Mutations in a helical minibinder against flagellar FliJ

The helical site considered here on the flagellar protein FliJ mixes leucines and valines with arginines, lysines and glutamines. A binder must cover the nonpolar side chains while leaving their charged and polar neighbors either water or a suitable partner.

The target sequence is MTTRKDRLKKLVLVQEQLKALHETRHAGFLAAAAAAEAEARQLTERFDADGSLAGLFPELYHRRIANALEQQEANLESARQEAALIATATARTNMVERAYKDVRRRDERERTDRERLDLISQKRGHE

The starting binder, of 85 residues, is MSEEDLTEEEREEKEEERRKAEAADRLLEELNREFKEASRRYNKLQARVEDGGDYSEEMKEIDRTFARIWVLTGELALQLLAELS

All structures and binding outcomes described here come from computation, and none has been measured. The binder meets FliJ with two helices. Mutations are always in the binder, and each mutant is compared with the parent sequence, meaning the best design up to that point.

L81->W, in the second helix, gives a large predicted loss. The leucine only grazes target M95 and A99, and the tryptophan mutant cannot be placed reliably on FliJ. The indole may be too large for this spot, though there is no dependable structure to confirm it.

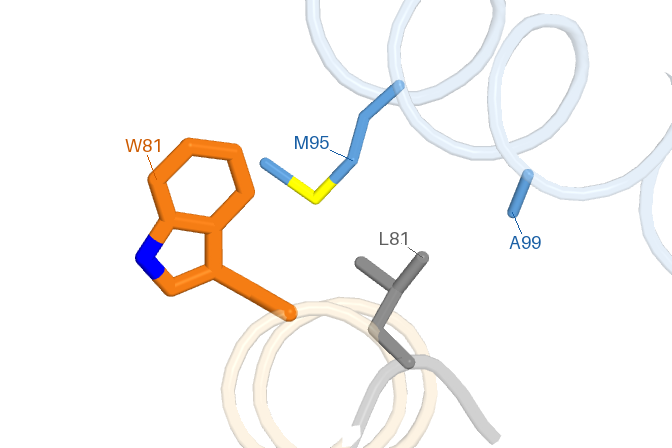
L81->W is shown near target M95 and A99, with the old side chain gray, the new one orange and target residues blue. In every panel, a dashed line is a polar contact in that particular model; the discussion ignores those that don't recur across predictions.

T73->D with L84->Y, both in the second helix, leaves the ranking about level. The aspartate keeps threonine's contact with target Q15, hydrogen-bonds to it and forms a salt bridge with target R92. The tyrosine adds target L8 to leucine's partners, R4, A99 and V103. These extra contacts bring no evident advantage, and neither mutation is kept.

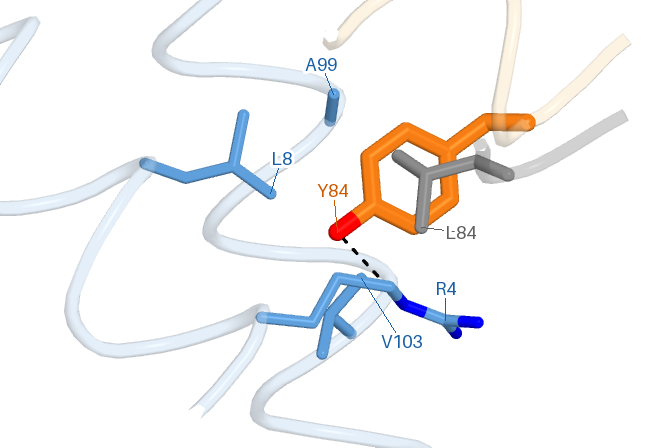
L84->Y is shown with target R4, L8, A99 and V103.

S39->T, in the first helix, is predicted to be harmless but no help. Neither side chain has a lasting contact with FliJ, which probably explains the indifference, although a salt bridge appears between binder E83 and target R4.

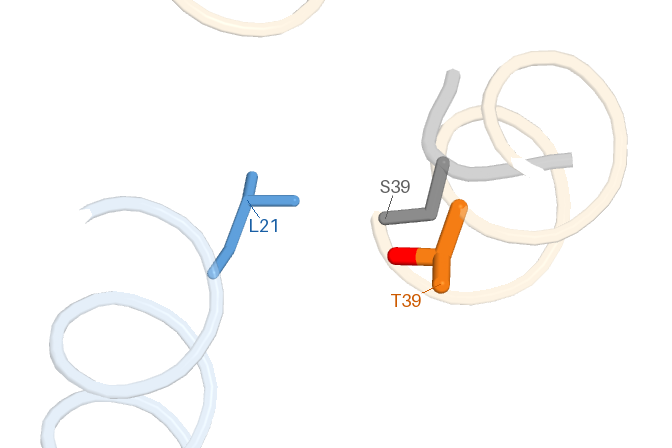
S39->T is shown near target L21.

With D25->Q, in the first helix, the modelled interaction gets weaker. Aspartate lightly touches target T2 and R7, whereas glutamine rests against T2. Removing a negative charge beside this basic stretch of FliJ may cost more than the new packing returns.

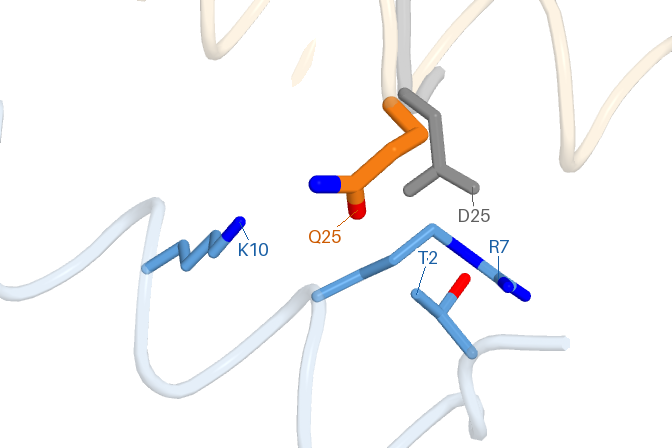
D25->Q is shown with target T2, R7 and K10.

The first-helix pair A21->Y and L28->E ranks far lower. Tyrosine presses on target R7, which alanine scarcely reaches. Glutamate trades leucine's packing across target R7, K10 and L11 for salt bridges to the first two, leaving L11 behind. Either the added bulk or the lost nonpolar cover could outweigh the charge pairing.

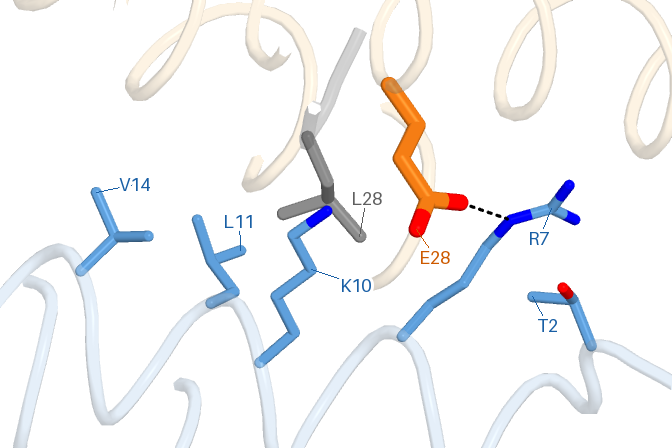
L28->E is shown with target R7, K10, L11 and V14.

L28->V with S39->N makes a poorer predicted binder. Of target R7, K10 and L11, the shorter valine reaches only K10, while the asparagine merely brushes target L21. Lost reach is a plausible cause, but both new residues also tend to be poor helix formers.

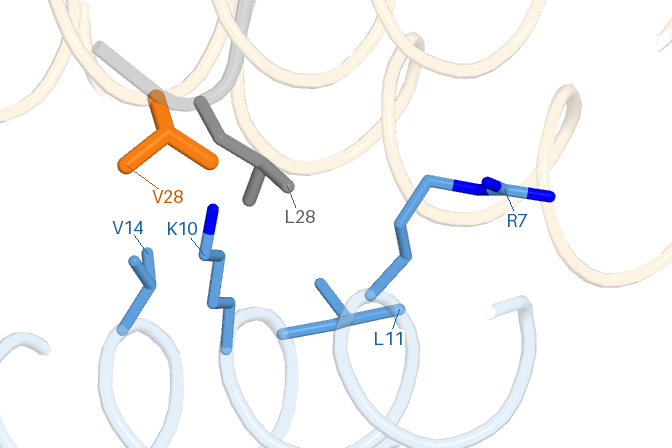
L28->V is shown with target R7, K10, L11 and V14.

L81->F is predicted to be harmful. The ring sits against target M95 and A99 more fully than leucine does, yet binder L28 loses target L11 and binder W70 loses target L18. Taken with the tryptophan mutant, this suggests that an aromatic group here disturbs the fit elsewhere.

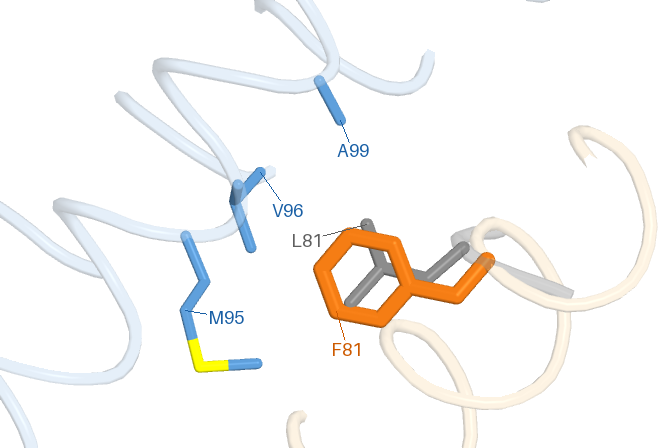
L81->F is shown beside target M95, V96 and A99.

E17->W, in the first helix, makes little difference to predicted binding. A salt bridge to target R4 gives way to packing against target M1, and binder L76 loses target L11. The salt bridge seems dispensable, or else the new contact offsets it.

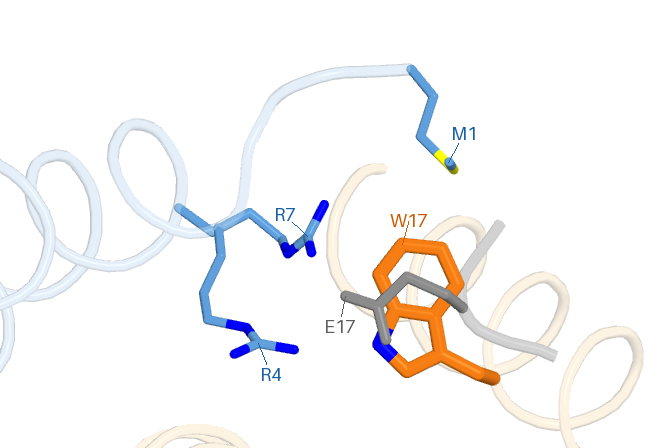
E17->W is shown with target M1, R4 and R7.

Combining A21->L with L80->K makes the modelled interaction much weaker. The new leucine lies against target R7. On the second helix, lysine keeps the contacts of L80 with target R7 and L8 but brings a positive charge close to that arginine. Repulsion and crowding may both contribute.

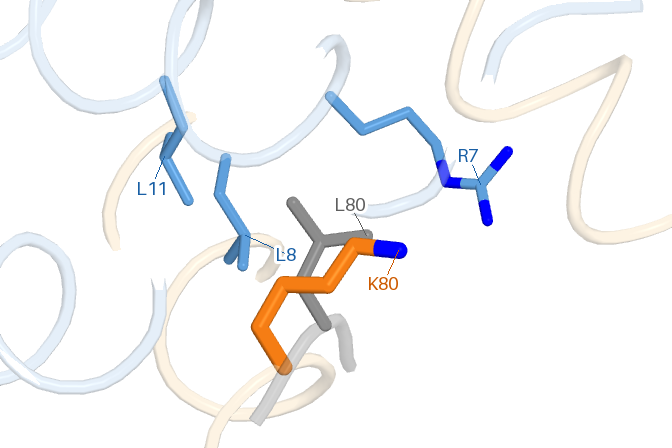
L80->K is shown with target R7, L8 and L11.

A21->W alone produces a large predicted loss. Tryptophan makes fuller contact with target R7 than alanine does, but binder L28 loses that arginine and binder E17 loses its salt bridge to target R4. Every enlargement tried at position 21 accompanies a steep drop, suggesting that there is little room here.

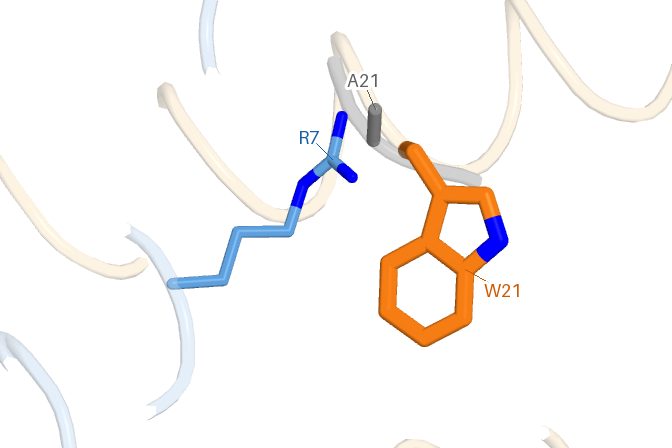
A21->W is shown beside target R7.

Y55->L, in a loop, together with G74->K, in the second helix, ranks far lower. Position 55 makes no sustained contact in either form, and position 74 stays at the fringe of target R92. These contacts do not explain the result. Charge repulsion or an effect on the binder's own fold is possible.

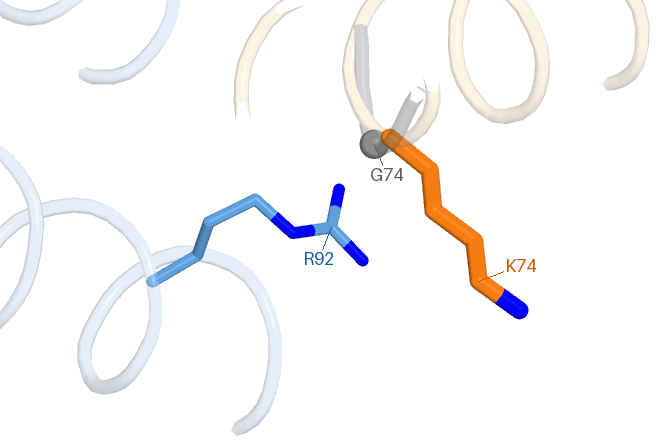
G74->K is shown near target R92.

F35->T with L81->W is a much poorer predicted binder. In the parent sequence, F35 on the first helix covers target Q17, L18 and L21, but the mutant has no trustworthy bound arrangement. Since L81->W does the same alone, the effect of threonine cannot be judged.

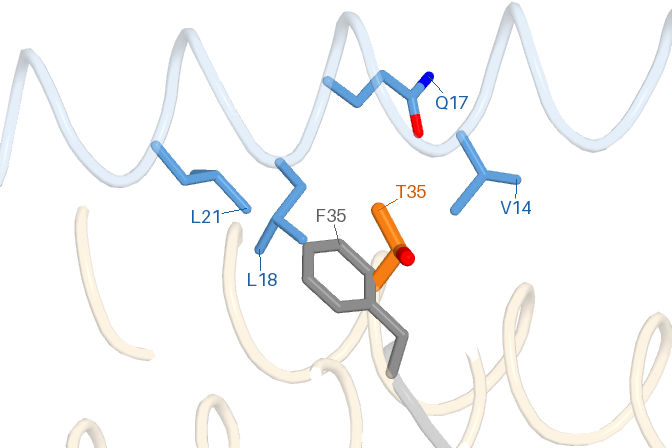
F35->T is shown with target V14, Q17, L18 and L21.

Y42->F and W70->F, one in each helix, together give a predicted loss. Position 42 lets go of target L21 and R25. F70 still lies among target L18, L85, T88, A89 and R92, and gains a backbone hydrogen bond with R92, but tryptophan's packing and hydrogen bond with target H22 are gone. The polar group of either original ring may matter.

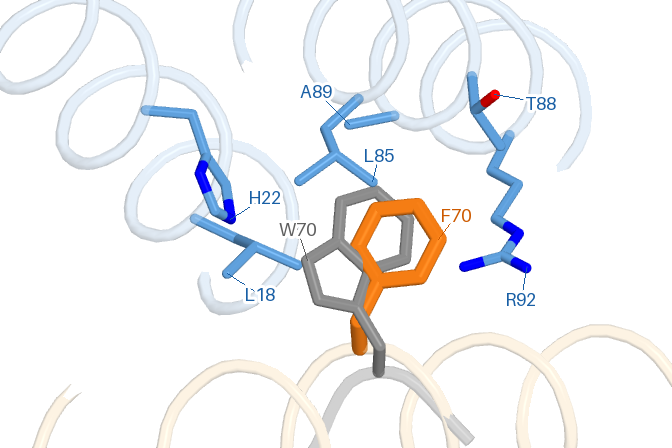
W70->F is shown among target L18, H22, L85, T88, A89 and R92.

L28->M with F35->S is predicted to be very harmful. Methionine retains target R7 and K10 but misses L11. Serine hydrogen-bonds to target Q17 in place of the ring's packing across Q17, L18 and L21. Losing nonpolar contact in two places is a likely reason.

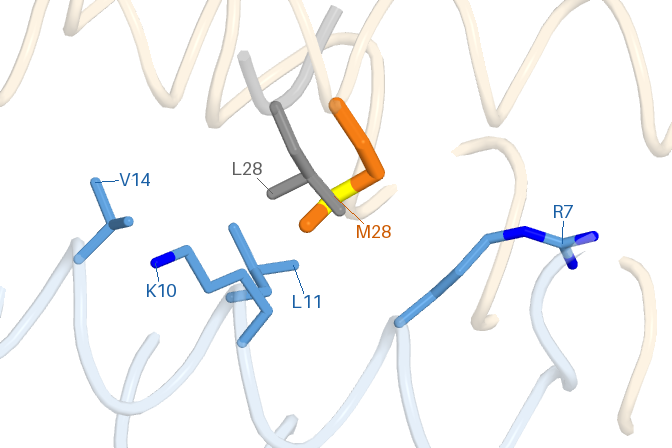
L28->M is shown with target R7, K10, L11 and V14.

With F66->L, in the second helix, the modelled interaction gets stronger. Phenylalanine lies against target L21, while leucine meets target R25, whose long carbon stem offers a nonpolar surface. Binder L31 and F35 gain target V14 and binder T73 hydrogen-bonds to target Q15, although binder L28 loses target L11. The smaller side chain may let the helices settle more favorably. This mutant becomes the parent sequence.

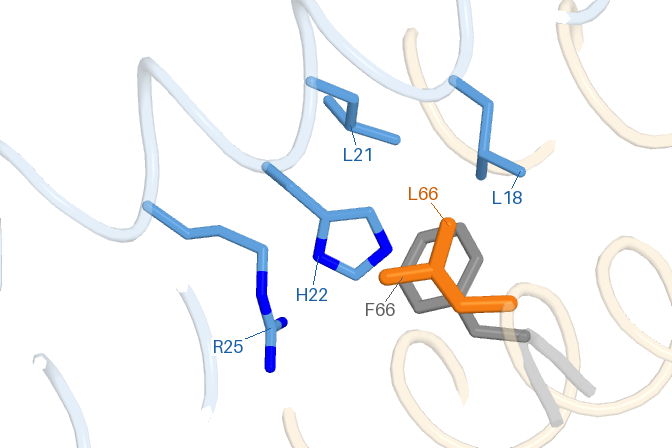
F66->L is shown with target L18, L21, H22 and R25.

L28->D with L80->T ranks far below the new parent sequence. Aspartate replaces packing against target R7 and K10 with a salt bridge to K10. Threonine hydrogen-bonds to target R7 and keeps L8, but gives up L11, which L80 reaches in this parent. Short polar groups appear to be poor substitutes for this pair of leucines.

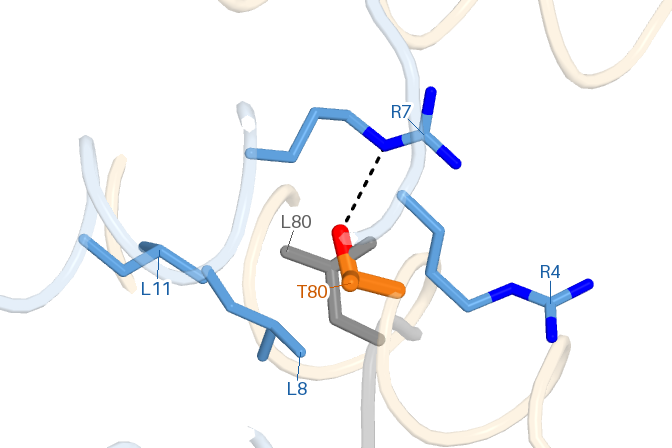
L80->T is shown with target R4, R7, L8 and L11.

F35->V with A77->S gives a predicted gain. Valine keeps only Q17 of the ring's target partners, V14, Q17 and L18, and serine on the second helix lies against target R92 as alanine does. Elsewhere, binder L28 regains target L11, binder D25 pairs with target K10, and binder N32 hydrogen-bonds to target Q17, while binder L76 loses target L11. The benefit may lie in this rearrangement, and neither mutation can be credited alone. Both join F66->L in the parent sequence.

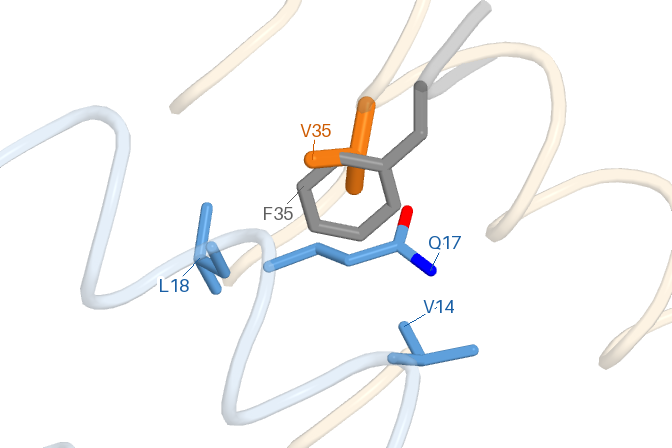
F35->V is shown with target V14, Q17 and L18.

S85->D, at the binder's C terminus, is predicted to be neutral. Neither residue engages FliJ steadily, so the added charge probably faces solvent. The mutation is not kept.

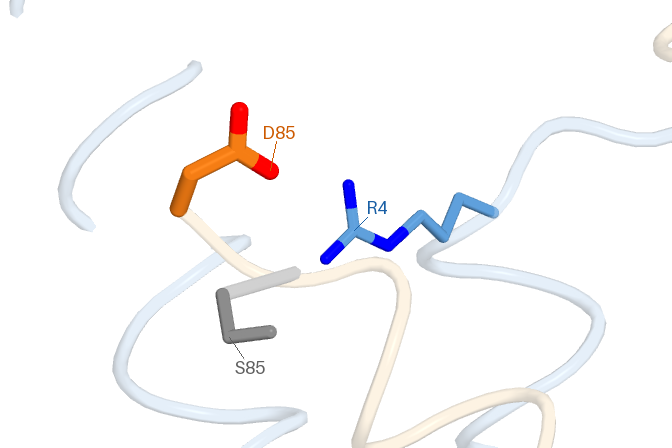
S85->D is shown near target R4.

L66->W makes a much poorer predicted binder. Leucine in the parent sequence spans target L21 and R25, whereas tryptophan meets L18 and L21. Farther along the interface, binder D25 exchanges target T2 and K10 for a salt bridge to R7, and binder L28 loses target L11. As with phenylalanine, a ring here may shift how the binder sits.

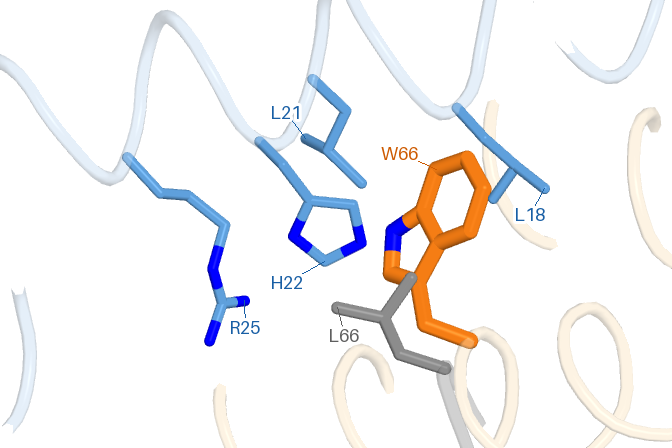
L66->W is shown with target L18, L21, H22 and R25.

The best design overall carries F35->V, F66->L and A77->S. It ranks far higher than the starting binder, and its interface is predicted with confidence.

Its sequence is MSEEDLTEEEREEKEEERRKAEAADRLLEELNREVKEASRRYNKLQARVEDGGDYSEEMKEIDRTLARIWVLTGELSLQLLAELS

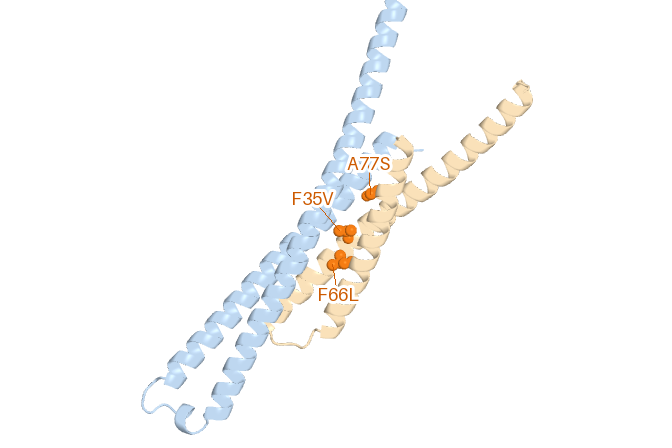
The final complex is shown with FliJ pale blue, the binder pale orange and the side chains changed by F35->V, F66->L and A77->S as orange spheres.

The predictions favor a binder that lays medium-sized aliphatic side chains along FliJ: L28 against target R7, K10 and L11, L80 against target R7, L8 and L11, and L66 against target L21 and R25. The evidence is most direct at position 66, since positions 28 and 80 change only in double mutants. They also favor keeping the aromatic pair of Y42, over target L21, T24 and R25, and W70, which spans two target helices and hydrogen-bonds to target H22. V35 and S77 are likewise supported only as a pair. Around this packing, binder D25, D63 and E83 form salt bridges with target K10, R25 and R4, respectively, though only the acid at position 25 is tested by mutation.

The predictions disfavor bulk at binder position 21 and aromatic rings at 66 and 81, and they argue against short or charged replacements for the leucines at 28 and 80. Positions 17, 39 and 85 tolerate the single mutations tried without benefiting from them. An added contact is best judged together with what the rest of the modelled interface gives up to accommodate it.